Side-chain changes in a minibinder against ABRACL

The target is ABRACL, a small protein of the Costars family.

Target sequence: MNVDHEVKLLVEEIHRLGSKNADGKLSVKFGVLFQDDKCANLFEALVGTLKAAKRRKIITYSGELLLQGVHDDVDIILLQD

The binder is an 87-residue helical minibinder that starts as: SLSDLELASILANIVTYILLNGPETKETFEEVVGILEKAAEEFKNHPILNIAVKQLIRESRGIGYKSFDYFRDFTIEFLEDLKKEVQ

Here is the predicted structure of the unmutated complex.
């Protein structure tokens, strides 16, 4: 798995699937990312890629754990292009 | 009966021990995944734990044993985060 490459792809997918929030930043719900057919083909470990991107301050989201079906409504917010 | 936190802690301790002390091999990867699969079955009546462990299995298989350092670090962090989630 190439984490650097998947983080770059994640930023591109947030641009494709997201919309601007009240702060003018691109935002997409976690559930939207994991249910998207293109994202399913691009990411070998989507949650792992999201955690790496958060650690690198490229994105942010509330909480630590992203569970499918539980945290679908958590906003993934792009901090850096 | 054990709480979600007690069960998550037992799983985290076992898996973390193996990942920190075992060789970085396909066999160690498969041993950890096997433990997670058994845990998912045993956690059928613990909805958050069951969902989380099944997701960890899927993420671990996506990472693969050839990215062992990443597999180890992700798995340990995931189980620590699970403990926080059910605390």
């Amino acid at each position: 798995m190439n984490v650097d490459h998947e983080v770059k792809l994640l930023v591109e997918e947030i641009h494709r699937l997201g919309s601007k929030n009240a702060d003018g930043k691109l935002s997409v719900k976690f559930g939207v990312l994991f249910q998207d057919d293109k994202c399913a083909n691009l990411f070998e470990a989507l949650v792992g890629t999201l955690k790496a991107a958060k650690r690198r301050k490229i994105i942010t989201y509330s909480g630590e754990l992203l569970l499918q079906g539980v945290h679908d409504d958590v906003d993934i917010i792009l901090l850096q292009d | 009966s054990l709480s979600d936190l007690e069960l998550a802690s037992i799983l985290a301790n076992i898996v973390t021990y193996i990942l920190l002390n075992g060789p970085e091999t396909k066999e160690t990867f498969e041993e950890v995944v096997g433990i997670l699969e058994k845990a998912a079955e045993e956690f059928k009546n613990h909805p958050i734990l069951n969902i989380a462990v099944k997701q960890l299995i899927r993420e671990s298989r996506g990472i693969g044993y050839k990215s062992f350092d990443y597999f180890r670090d992700f798995t340990i962090e995931f189980l620590e985060d699970l403990k926080k989630e059910v605390q």

The site on ABRACL includes the N-terminal M1 and V3, a mostly helical stretch from E44 to R55 carrying the positively charged K51 and R55, and a loop from E64 to H71 with the hydrophobic L65, L67 and V70. The binder faces it mainly with its third and fourth helices. All structures and binding effects described here are computed predictions, not measurements. Each variant is one mutation of the running best, initially the starting design.

Here is the call for E to M at position 59: predicted binding is flat. In the third helix, the glutamate rests against target A45 and V47 and hydrogen bonds to the backbone of V47 and G48. Methionine gives up the bonds but keeps the packing, which may compensate. E59 stays.

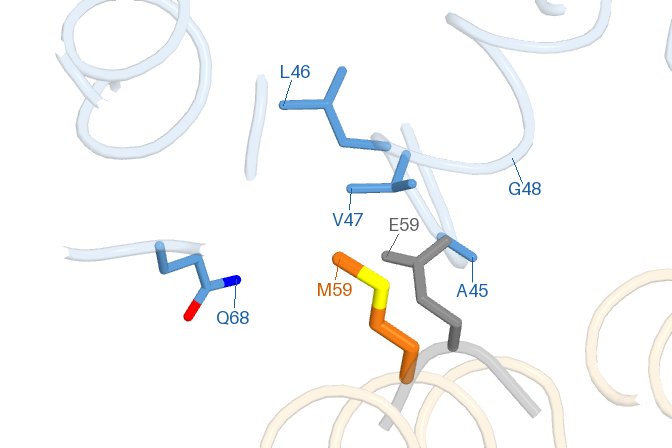
E to M at position 59, with the old side chain in gray, the new one in orange and target residues, including A45, V47 and G48, in blue. The close-ups each come from a single predicted structure, whose polar contacts are dashed; the description keeps to bonds found in a majority of the models.

The variant with I to V at position 51 is predicted to bind no differently from the running best. This third-helix isoleucine leans on target V70, while the shorter valine only grazes Q68. The V70 contact seems to count for little, and I51 stays.

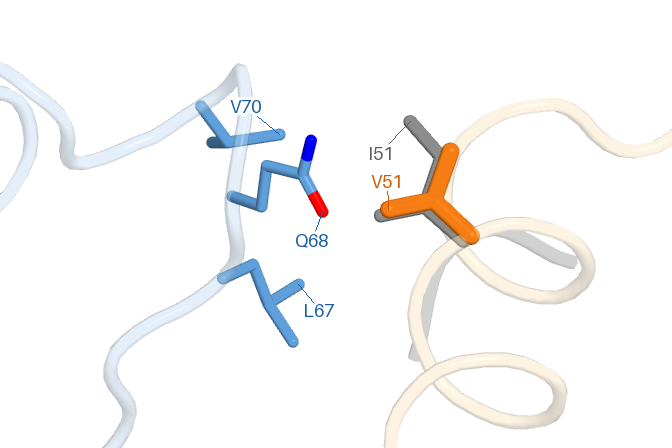
I to V at position 51, beside target L67, Q68 and V70.

Within the binder, changing A to L at position 52 sharply decreases its predicted affinity. The alanine, also in the third helix, sits against target L67. With leucine the binder cannot be placed reliably, so there are no new contacts to read, but a lack of room is a plausible cause. The mutation is dropped.

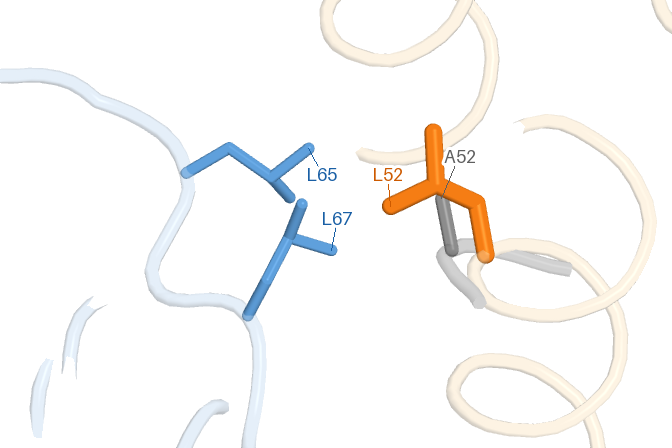
A to L at position 52, beside target L65 and L67.

Following I to W at position 51, modelled binding is greatly reduced. Tryptophan trades the contact with target V70 for a hydrogen bond to the backbone of Q68, and binder E77 loses its salt bridge to target K51. Since valine is tolerated, the large ring may be shifting the interface. I51 is retained.

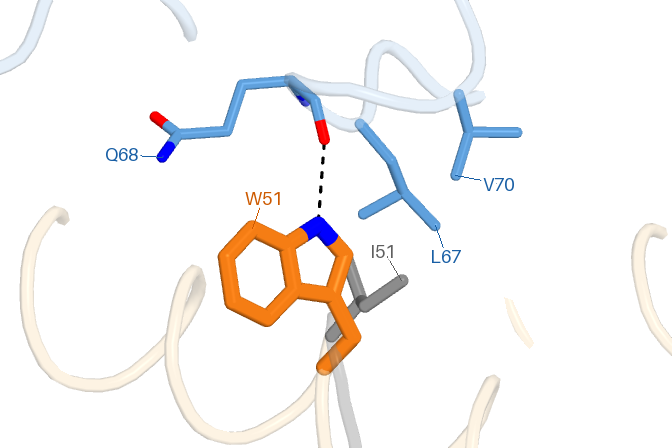
I to W at position 51, beside target L67, Q68 and V70.

For E to Q at position 77, the prediction is that binding is flat. This fourth-helix glutamate forms salt bridges with target K51 and R55, whereas glutamine just brushes K51. Salt bridges exposed to water often add little net stability, which may apply here. E77 stays.

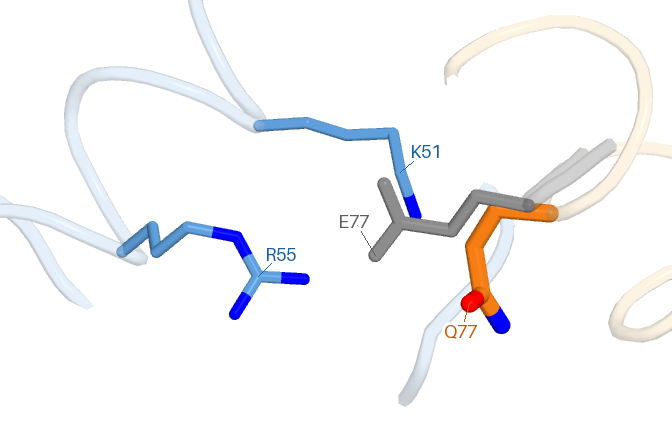
E to Q at position 77, beside target K51 and R55.

The variant with Q to Y at position 55 is predicted to be a much weaker binder than the running best. From the third helix, glutamine lies against target L67 and hydrogen bonds to the backbone of L66 and Q68. Tyrosine yields no trustworthy arrangement of the complex, perhaps because a rigid ring cannot fit where the slender amide reaches. Q55 is kept.

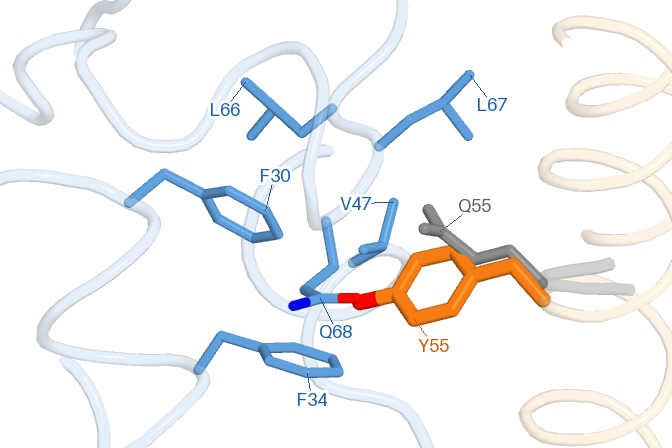
Q to Y at position 55, with target residues including V47, L66, L67 and Q68.

Changing R to S at position 58 increases the binder's predicted affinity. The third-helix arginine hydrogen bonds to target Q68, while serine hardly reaches the target, near E44. Meanwhile binder E59 gains a hydrogen bond to the backbone of target L46, and binder I51 eases away from target V70. Removing a long side chain may let the helix settle more favorably. This variant becomes the running best.

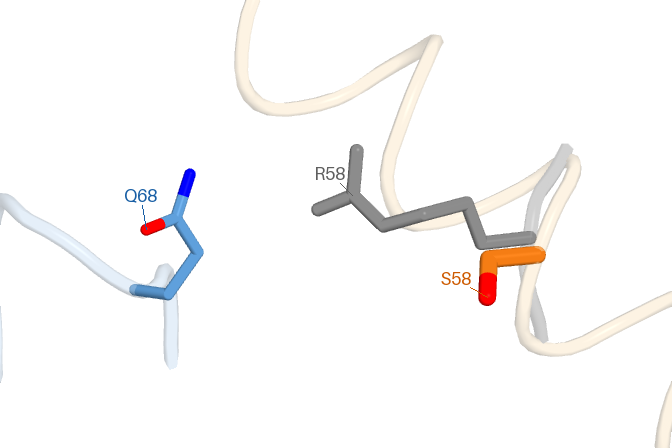
R to S at position 58, beside target Q68.

Following E to K at position 77, computed binding is reduced. Lysine pairs with target E64 but gives up the salt bridges to K51 and R55. Neutral glutamine loses those without penalty, so the likelier problem is a positive charge near two others. The mutation is dropped.

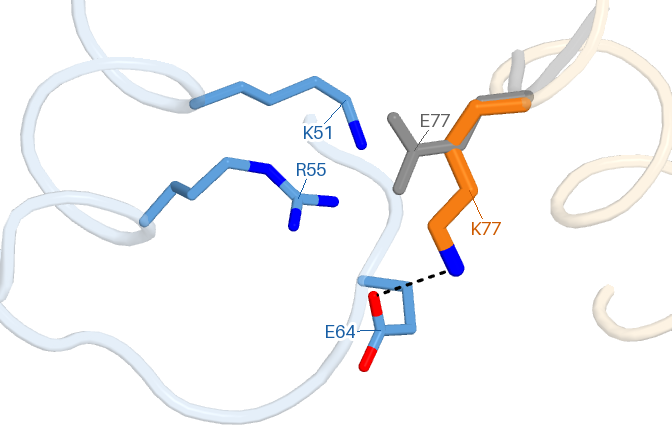
E to K at position 77, beside target K51, R55 and E64.

Here is the call for D to Y at position 81: predicted binding is flat. Both side chains reach from the fourth helix to target E64 and L65. Tyrosine removes a salt bridge with target K51 but also a like-charge approach to E64, and the effects may cancel. D81 stays.

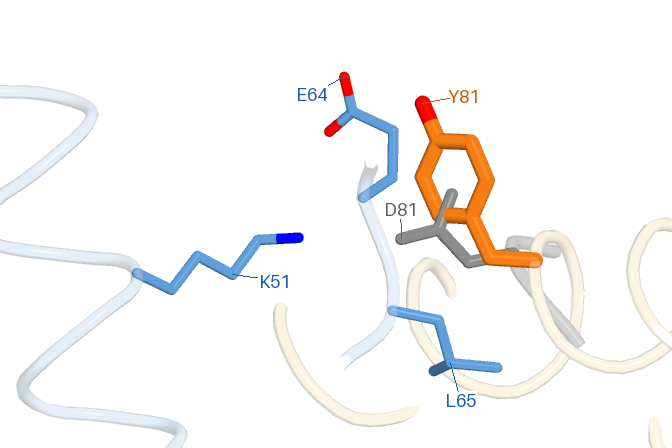
D to Y at position 81, beside target K51, E64 and L65.

The variant with F to Y at position 78 is predicted to be a stronger binder than the running best. In that design, the fourth-helix phenylalanine touches target L65 and L67, and tyrosine keeps only L65. Binder Q55 also loses its bond to target Q68, and binder Y70 its contact with target M1. These losses do not explain the gain. Y78 is carried forward with S58.

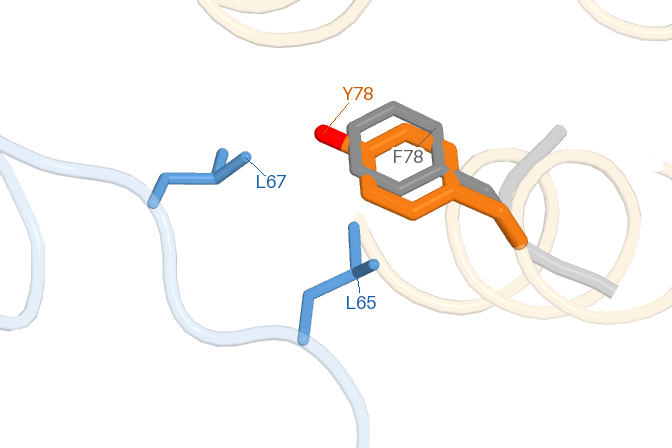
F to Y at position 78, beside target L65 and L67.

Within this updated binder, changing A to L at position 52 again sharply decreases predicted affinity. Alanine's contact with target L67 gives way to a complex that cannot be modelled with confidence. The same result in two backgrounds supports the idea of a tight space, and A52 stays.

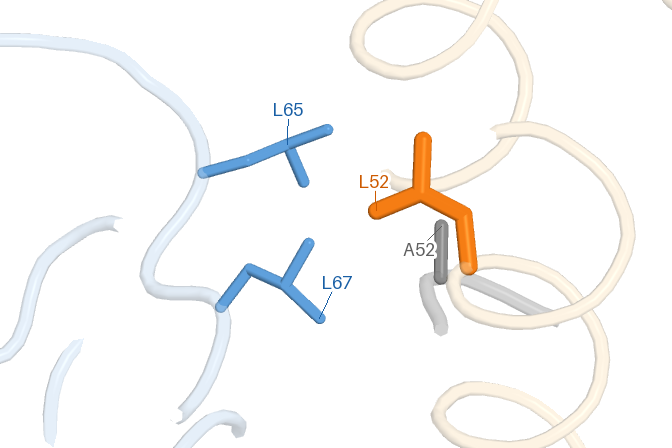
A to L at position 52, with target L65 and L67 nearby.

Following I to G at position 51, modelled binding is essentially unaltered. By now the isoleucine only skims target L67, Q68 and V70, and glycine skims L67 alone, so there is apparently little to lose. The running best keeps I51.

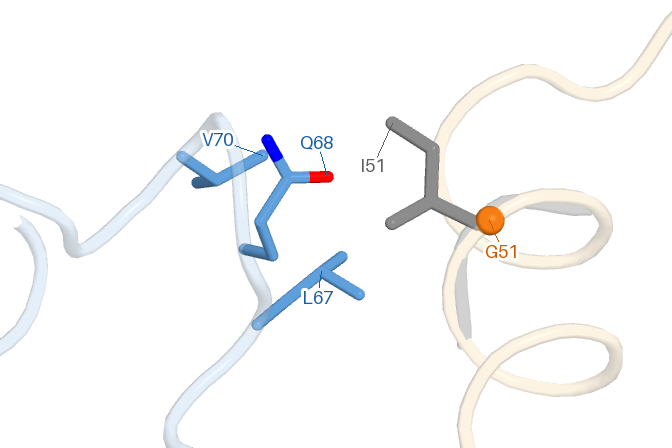
I to G at position 51, beside target L67, Q68 and V70.

For S to W at position 67, predicted binding is flat. This binder loop residue hydrogen bonds to the backbone of target M1 either way. Tryptophan adds packing against target M1 and N2, but covering more of a possibly mobile chain end may be worth little. S67 stays.

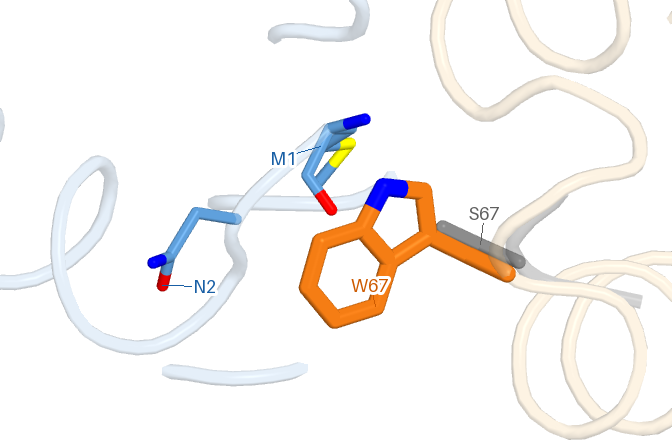
S to W at position 67, beside target M1 and N2.

The variant with E to I at position 77 is expected to bind about as well as the running best. Isoleucine loses the salt bridge to target K51 and most of the contact with it. As with glutamine, this suggests the negative charge is optional. E77 is retained.

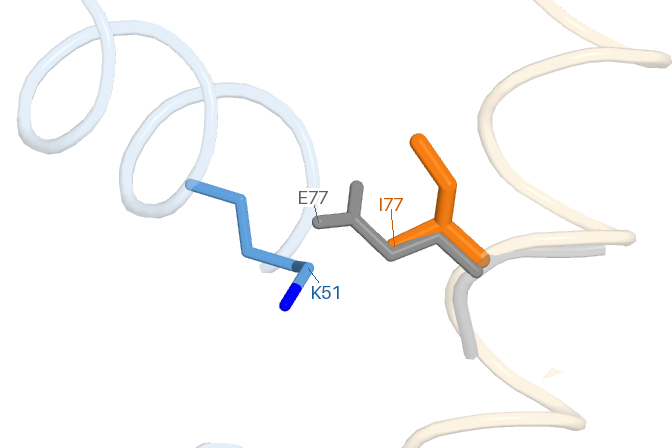
E to I at position 77, beside target K51.

Changing K to E at position 26 does not appreciably alter the binder's predicted affinity. The position lies in the second helix, and neither side chain makes a lasting contact with the target, which probably explains why the charge reversal is tolerated. K26 stays.

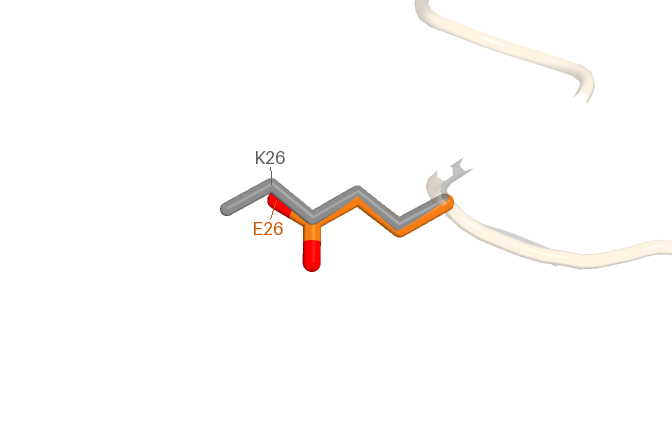
K to E at position 26, with no target residue close enough to draw.

Following Y to F at position 70, predicted binding is enhanced. The fourth-helix tyrosine touches target V3 and hydrogen bonds to the backbone of G48. Phenylalanine loses that bond but nestles among target M1, V3, G48 and A52. Without the hydroxyl, the ring seems to fit this nonpolar patch better. The mutation is kept.

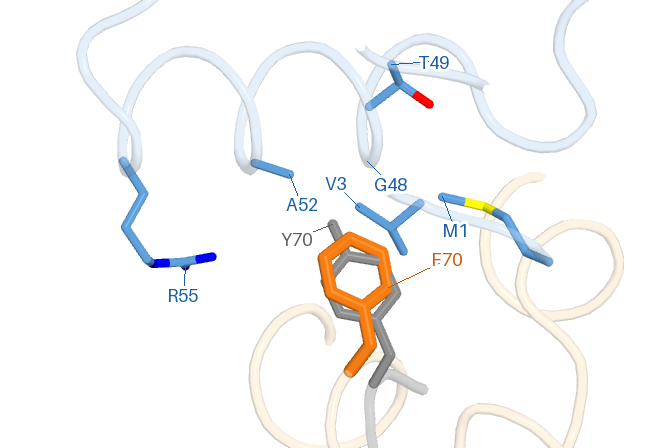
Y to F at position 70, with target residues including M1, V3, G48 and A52.

The best design overall combines R to S at position 58, F to Y at position 78 and Y to F at position 70, and its predicted binding is far better than that of the start.

Final sequence: SLSDLELASILANIVTYILLNGPETKETFEEVVGILEKAAEEFKNHPILNIAVKQLISESRGIGYKSFDFFRDFTIEYLEDLKKEVQ

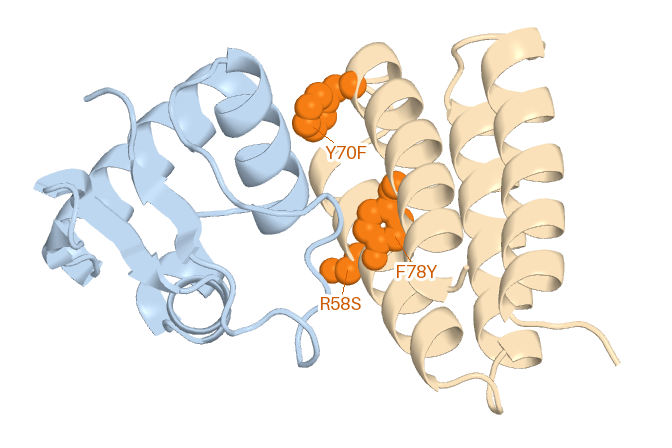
The final complex, with the target in pale blue, the binder in pale orange and the side chains that differ from the start as orange spheres.

Against ABRACL, the predictions favor a third helix that fits closely without excess bulk. That means a small alanine at binder position 52 against target L67, glutamine at 55 reaching the backbone of target L66, and serine over arginine at 58. Position 59 accepts glutamate or methionine against target A45 and V47. In the fourth helix, they favor phenylalanine at 70 for the patch around target V3 and G48, and tyrosine at 78 beside target L65. Binder I63, F74, L82 and E85 also line the modelled interface, though no variant tests them.

The changes to avoid, according to the predictions, are tryptophan at binder position 51, leucine at 52, tyrosine at 55, and a positive charge at 77 near target K51 and R55. The salt bridges from binder positions 77 and 81 can be given up one position at a time at no evident predicted cost, which suggests that this site rewards a good fit more than any single charge pair.